# Side-chain substitutions in a minibinder against a Nudix hydrolase domain

The starting design is a 90-residue minibinder that lays its second and third helices against a Nudix hydrolase domain-containing protein from Actinomycetes.

Target: MTGEPVARALLAAGVLFFDPEGRVLLVKPTYKDGWEVPGGHVLPGEAPTAAAVREVAEELGVPARLGPLLVVDWAPMGPEDRVLFLFDGGVPDREWRERLAPDGVEIAEAAFHPPARLDALLPARLARRVRAAVVARAAGRTDHLEHGAVAP

Starting design: PTREERNEKFKAKLDKIHDDFKAEAEAVTPLEELKEVFSRVNVVFLEALKLHAYLIAKSDNKALIKIVTEFARALEDILEKLDERINALS

Here is the predicted structure of the unmutated complex.
């Protein structure tokens, strides 16, 4: 990444869905241990909102009706700059929750977990990002993060 | 061979690449070797992302697209863990 006059980044988009008790929907991939947020990489020419909706449909078989952006996180991985967007998925109704259908190829399981469990279930940087998003949601704002922490 | 047989043969090749990288990443400890392994995994990860974008644009082979998606995400997991270790030593 030398000689470039501007930064370039890999983009990813995810969605936080909540149940009425305030638990957060996480997914368990087939290809690794641990849990993740529904979502994935933004394709060339695709808006982050479109990527989030597409990934939820692909992974879980349900539509996403996105609310506001909760956090944007600058979270590079080695020399690869990355910017991650987490959108509010709201509190979907019971029918939506009962229709969740992990695809079985990429996603083995989907379940709602209490926020107190995030550190036990997620890698540290992802856990920070999700916690910040929950705080931002409660405050009705969008927060800028770096490495999963609120930036100045 | 059928499409399914070709897809499964390709998946086996990708799984071997991933498993070898994972084993190598878990075996190295010095900072310079961690960075070198990271660099090699990252090249393959970026190529997997390019292949994924190409297949989304040009292919109706949904099973192949999911195989490539899974591979790219598995490599990304290796990279994230290596990055964490590299930063802890830097």
């Amino acid at each position: 990444m030398t000689g470039e006059p501007v930064a370039r980044a890999l983009l990813a988009a995810g969605v936080l869905f909540f149940d009425p008790e305030g638990r957060v929907l996480l997914v368990k991939p087939t290809y690794k241990d641990g849990w993740e947020v529904p979502g994935g990489h933004v394709l060339p020419g695709e808006a982050p909102t479109a990527a989030a909706v597409r990934e939820v449909a692909e992974e879980l078989g349900v539509p996403a009706r996105l609310g506001p952006l909760l956090v944007v996180d600058w979270a590079p991985m080695g020399p690869e700059d990355r910017v991650l967007f987490l959108f509010d998925g709201g509190v979907p109704d019971r029918e939506w929750r009962e229709r969740l259908a992990p695809d079985g190829v990429e996603i083995a399981e989907a379940a709602f977990h209490p926020p107190a469990r995030l550190d036990a279930l997620l890698p540290a940087r992802l856990a920070r990002r999700v916690r910040a998003a929950v705080v931002a949601r409660a405050a009705g704002r969008t927060d800028h993060l770096e490495h999963g922490a609120v930036a100045p | 061979p059928t499409r399914e047989e070709r897809n499964e043969k390709f998946k086996a090749k990708l799984d071997k690449i991933h498993d070898d990288f994972k084993a190598e990443a878990e075996a190295v400890t010095p900072l310079e070797e961690l960075k070198e392994v990271f660099s090699r995994v990252n090249v393959v990860f970026l190529e997997a992302l390019k292949l994924h974008a190409y297949l989304i644009a040009k292919s109706d082979n949904k099973a192949l697209i999911k195989i490539v998606t899974e591979f790219a995400r598995a490599l990304e997991d290796i990279l994230e863990k290596l990055d964490e270790r590299i930063n802890a030593l830097s």

Helix 2 makes mostly nonpolar contacts, including those with target L10, H41, L43 and P44. The more polar helix 3 runs from the target's D103–E106 loop past Y31 to M77. All structures and binding changes described here are computed, not measured.

## Trial 1

In this binder, F to R at position 38 sharply reduces predicted binding. The phenylalanine, on helix 2, rests against target loop residues M77, G78 and P79. The variant cannot be placed reliably, but a charged side chain is probably a poor replacement for a ring on this nonpolar patch.

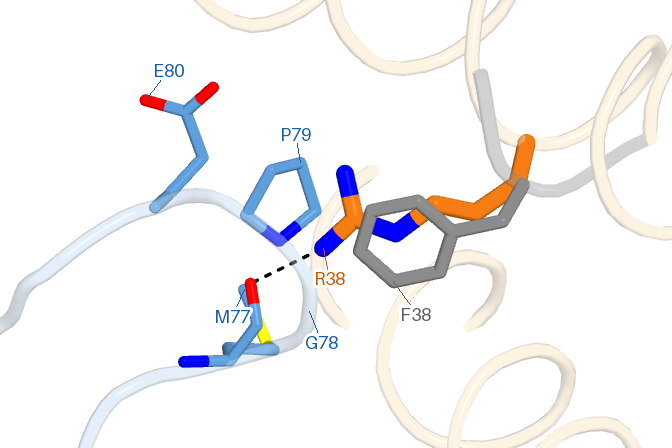
F (gray) to R (orange) at position 38, with target M77, G78, P79 and E80 in blue. Only one of the repeated predictions is pictured each time, with dashes for its possible hydrogen bonds; some don't hold up in repeat predictions, and the text doesn't count them.

## Trial 2

For A to P at position 53 with L to I at position 79, predicted binding moves steeply downward. Originally, A53 touches target P44 and L79 touches target M77; the variant's placement is uncertain. Proline may disrupt helix 2, though the substitutions cannot be judged separately.

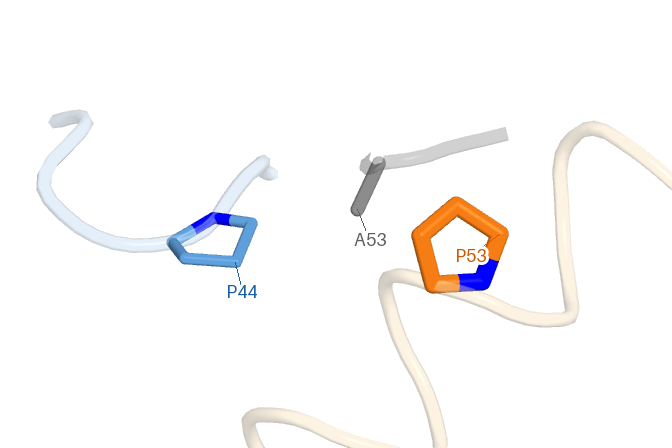
A to P at position 53, beside target P44.

## Trial 3

Introduced together, K to E at position 58 and D to E at position 77 produce a large predicted loss in binding. Binder K58 has no steady target contact, whereas D77 forms a salt bridge with target K32. A longer acid might spoil that pairing, but no dependable structure emerges, and the charge reversal could also matter.

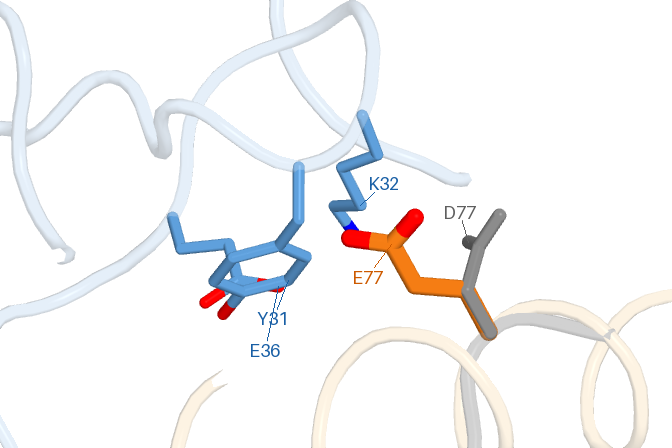
D to E at position 77, overlaid on the earlier pose near target Y31, K32 and E36.

## Trial 4

In this binder, K to Y at position 66 greatly weakens modelled binding. The lysine, on helix 3, pairs with target D103 and lies against V105. How the variant sits is unresolved, but losing a positive charge beside this acidic loop is a plausible cause.

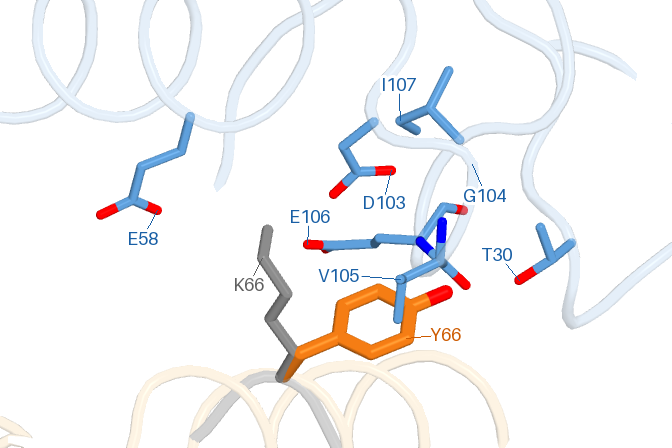
K to Y at position 66, overlaid on the earlier pose near target D103, V105 and E106.

## Trial 5

For T to K at position 69, predicted binding moves strongly upward. Threonine only grazes target E106, while lysine reaches from helix 3 to form salt bridges with target E55, E58 and E106. These apparently outweigh repulsion from nearby target R54. This variant replaces the starting design as the running best.

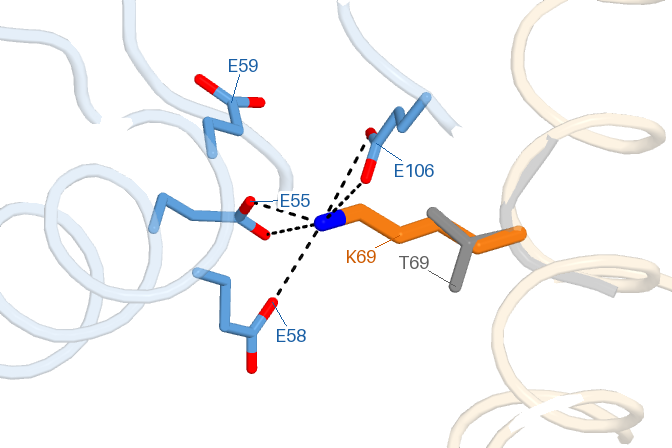
T to K at position 69, among target E55, E58, E59 and E106.

## Trial 6

Introduced into the running best, A to M at position 53 and A to K at position 74 produce a predicted loss in binding. Before and after, position 53 touches target P44 and position 74 touches target Y31. The contacts leave the loss unexplained, although either site may have little room for bulk.

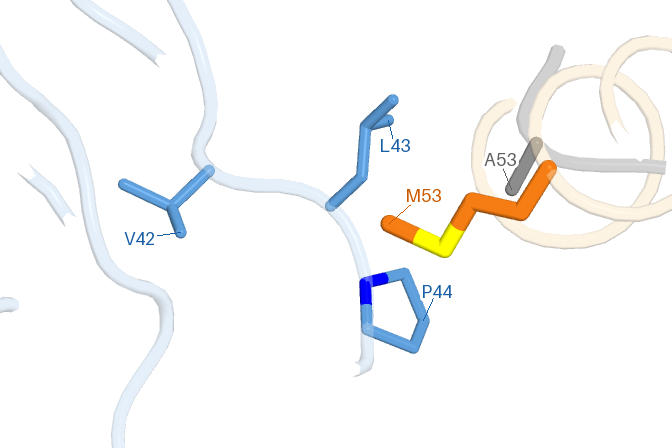
A to M at position 53, beside target V42, L43 and P44.

## Trial 7

In this binder, D to L at position 83 reduces predicted binding. Leucine still meets target M77 but cannot make aspartate's hydrogen bond to the G78 backbone, which may help anchor helix 3. Elsewhere, binder N42 loses its hydrogen bond to target E80 and binder L46 leaves target L10, although binder E80 gains a salt bridge with target R82.

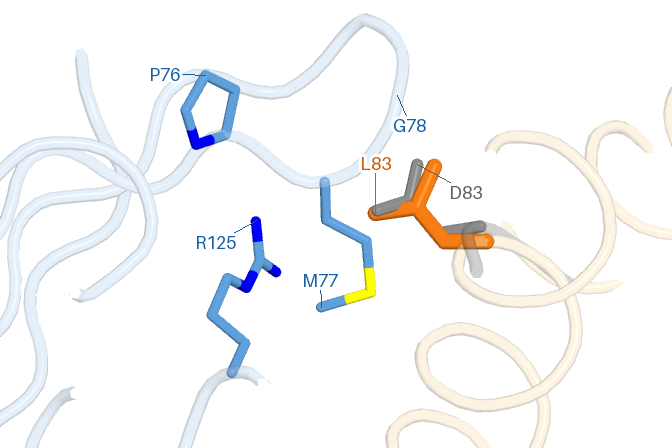
D to L at position 83, near target P76, M77, G78 and R125.

## Trial 8

For E to N at position 70 with E to D at position 76, the predicted direction of binding is upward. N70 keeps contact with target Y31, adds a hydrogen bond to the V105 backbone and removes a negative charge near E106. D76 retains the salt bridge with target R82 but loses the hydrogen bond to H41. Binder K66 now also pairs with target E106. Reduced repulsion may contribute, but neither substitution is isolated. Both carry forward.

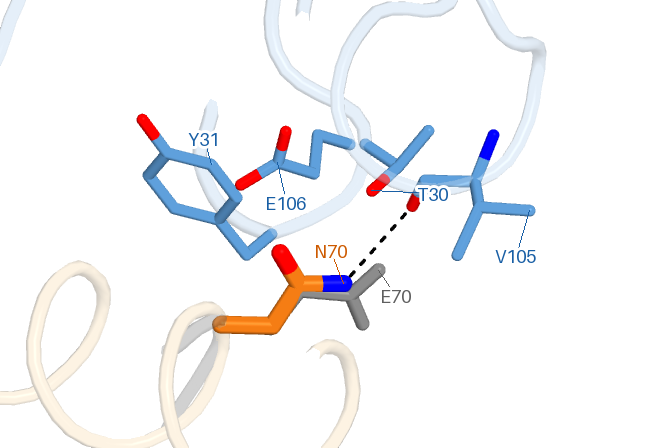
E to N at position 70, near target T30, Y31, V105 and E106.

## Trial 9

Introduced into the running best, R to G at position 73 produces no net change in predicted binding. Arginine lies against target Y31, hydrogen-bonds to the G39 backbone and pairs with E55 and E59; glycine merely brushes Y31. The contacts do not explain this tolerance. R73 stays.

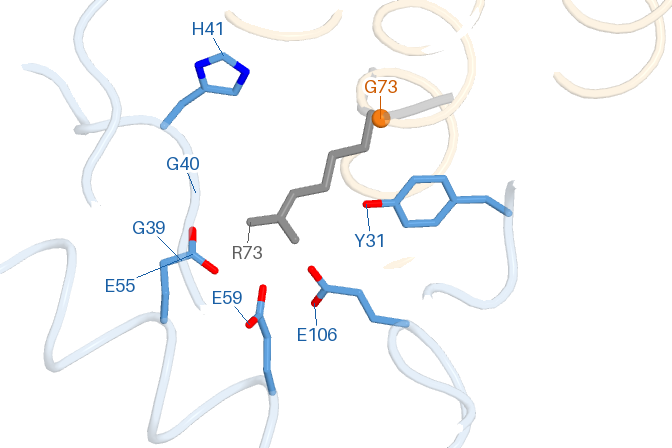
R to G at position 73, near target Y31, G39, E55 and E59.

## Trial 10

In this binder, R to K at position 73 with D to E at position 76 leaves predicted binding essentially unaltered. K73 keeps only the contact with target Y31, while E76 regains the hydrogen bond to target H41 and still pairs with R82. The effects may be small or may cancel. Neither substitution is kept.

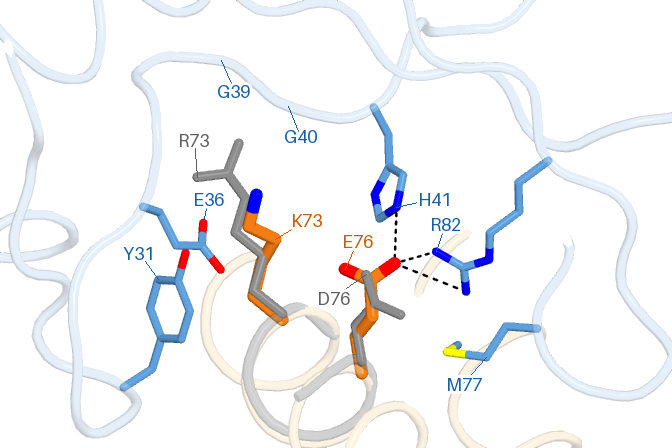
R to K at position 73 and D to E at position 76, near target Y31, H41 and R82.

## Trial 11

For L to I at position 49 with L to F at position 79, computed binding moves downward. L49 touches target L10 and H41, but isoleucine, branched nearer the backbone, reaches only H41. F79 meets target M77 as leucine does. Lost packing or the bulkier ring could be responsible.

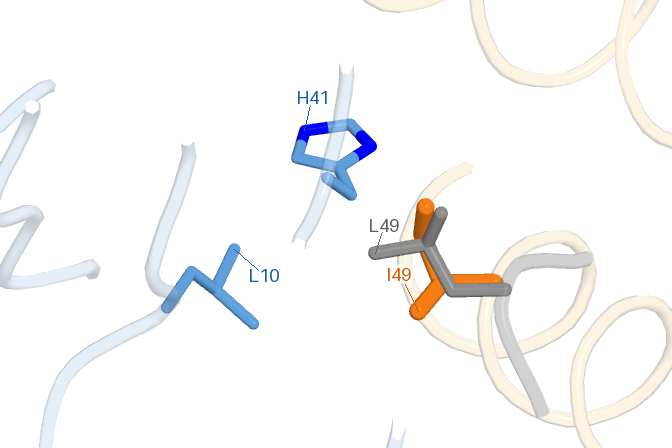
L to I at position 49, beside target L10 and H41.

## Trial 12

Introduced into the running best, E to H at position 80 produces no appreciable change in predicted binding. Both side chains lie against target M77. Histidine trades contact with target P123 for packing and a hydrogen bond with R125, apparently an even exchange. The glutamate stays.

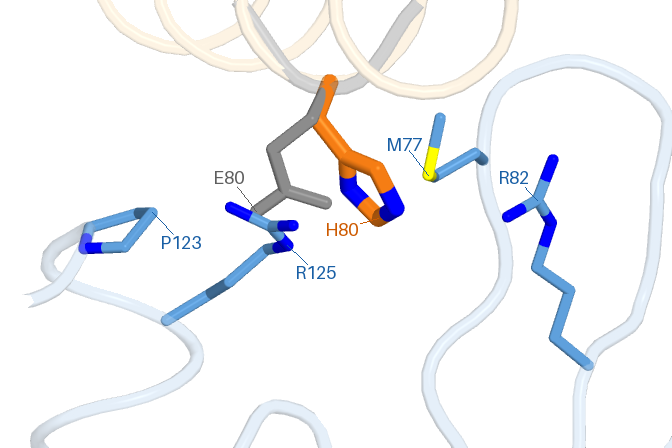
E to H at position 80, near target M77, R82, P123 and R125.

## Trial 13

In this binder, I to F at position 56 with D to E at position 76 boosts predicted binding. The ring on helix 2 keeps contact with target L43 and extends to R54. The longer acid restores the hydrogen bond to target H41 while holding R82. Either could help, even as binder F45 leaves target H41 and binder R73 loses its salt bridges. Both substitutions carry forward.

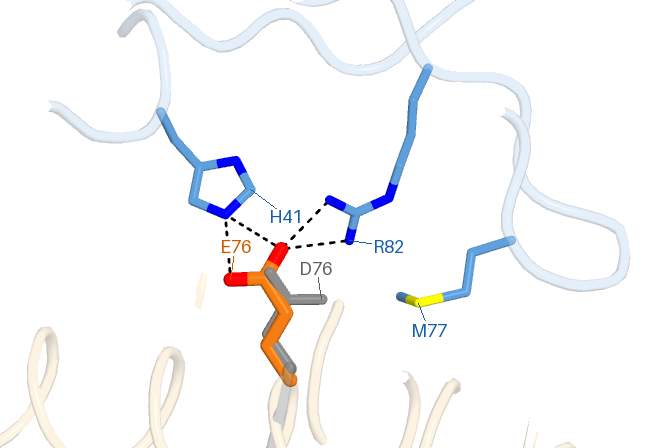
D to E at position 76, near target H41, M77 and R82.

## Trial 14

For F to H at position 56 with N to I at position 70, predicted binding stays about level. H56 still touches target L43 and exchanges R54 packing for a hydrogen bond to E58. I70 gives up the backbone hydrogen bond but lies against target Y31, V105 and E106. These trades may balance, and neither is kept.

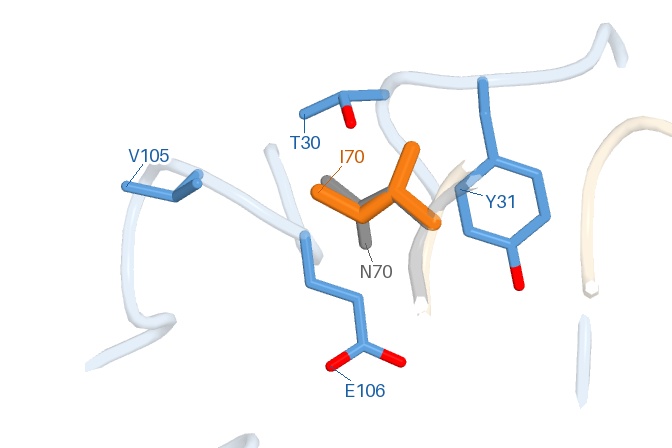
N to I at position 70, near target T30, Y31, V105 and E106.

## Trial 15

Introduced into the running best, F to Y at position 56 and N to I at position 70 produce no net change in modelled binding. Tyrosine preserves the ring's contacts with target L43 and R54. Isoleucine again offers packing in place of the hydrogen bond to target V105, perhaps compensating for it. The running best stands.

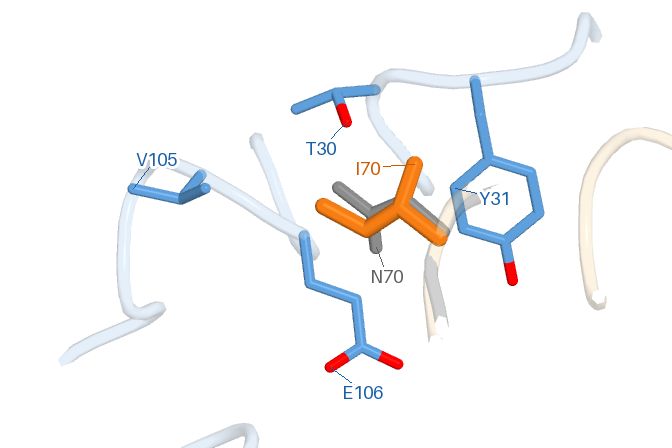
N to I at position 70, beside target Y31, V105 and E106.

## Trial 16

In this binder, N to K at position 70 does not appreciably alter predicted binding. Lysine preserves both the contact with target Y31 and the hydrogen bond to the V105 backbone. It forms no salt bridge itself, which may be why its charge adds little. N70 stays.

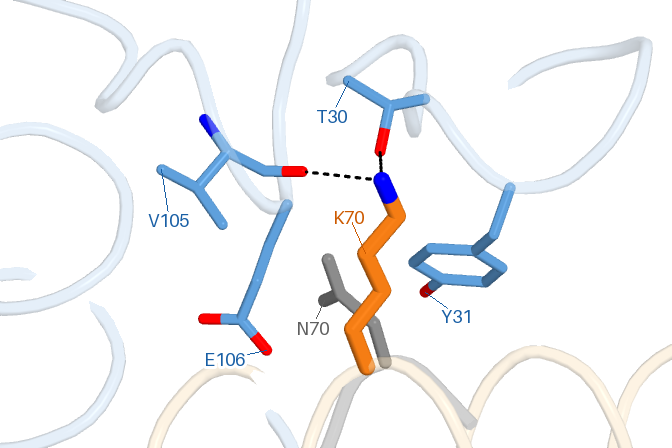
N to K at position 70, near target T30, Y31, V105 and E106.

## Trial 17

For L to K at position 46, predicted binding moves in neither direction. Leucine, on helix 2, touches target L10 and E80. Lysine loses L10 but forms a salt bridge with target E80, plausibly offsetting the lost nonpolar contact. L46 stays.

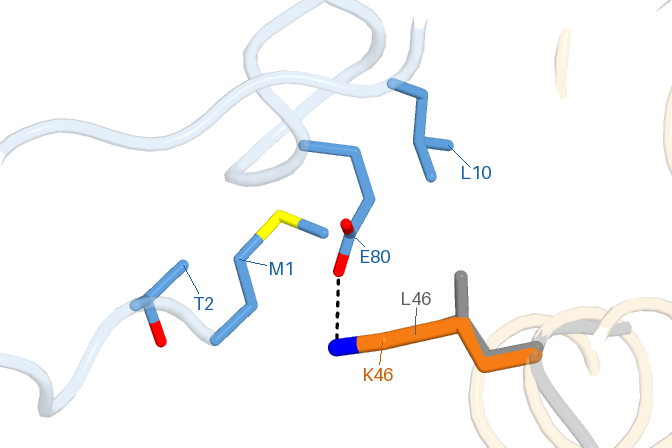
L to K at position 46, near target M1, T2, L10 and E80.

## What the target asks of a binder

The best design overall comes from trial 13: PTREERNEKFKAKLDKIHDDFKAEAEAVTPLEELKEVFSRVNVVFLEALKLHAYLFAKSDNKALIKIVKNFARALEDILEKLDERINALS

It differs from the start by I to F at position 56, T to K at position 69 and E to N at position 70. Its interface is confidently modelled, and its predicted binding is far better.

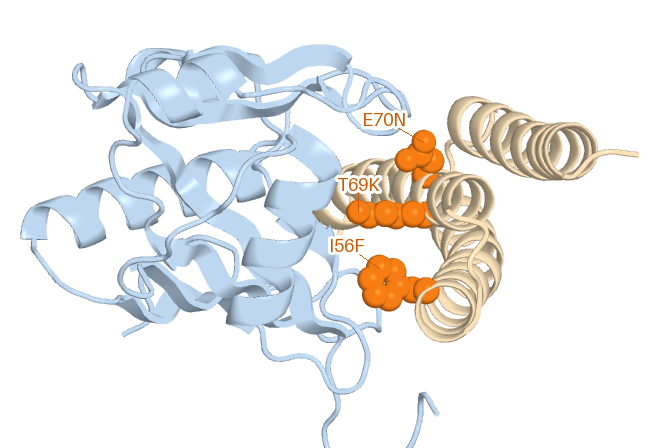
The final complex, with the target pale blue, the binder pale orange and side chains that differ from the start as orange spheres.

On helix 3, the predictions favor lysines at positions 66 and 69, facing the acidic patch of target E55, E58, D103 and E106. At the target's M77–P79 loop, they favor an aromatic ring at binder position 38 and a hydrogen-bonding aspartate at 83. Single substitutions support each of these preferences.

Paired substitutions suggest, less firmly, leucines at binder positions 49 and 79, alanines at 53 and 74, a ring at 56 and aspartate at 77. Either acid at 76 pairs with target R82. Binder positions 46, 70, 73 and 80 tolerate the alternatives tried.

The predictions argue against arginine at 38, removing the charge at 66 and a purely nonpolar side chain at 83, and more tentatively against proline or added bulk at 53.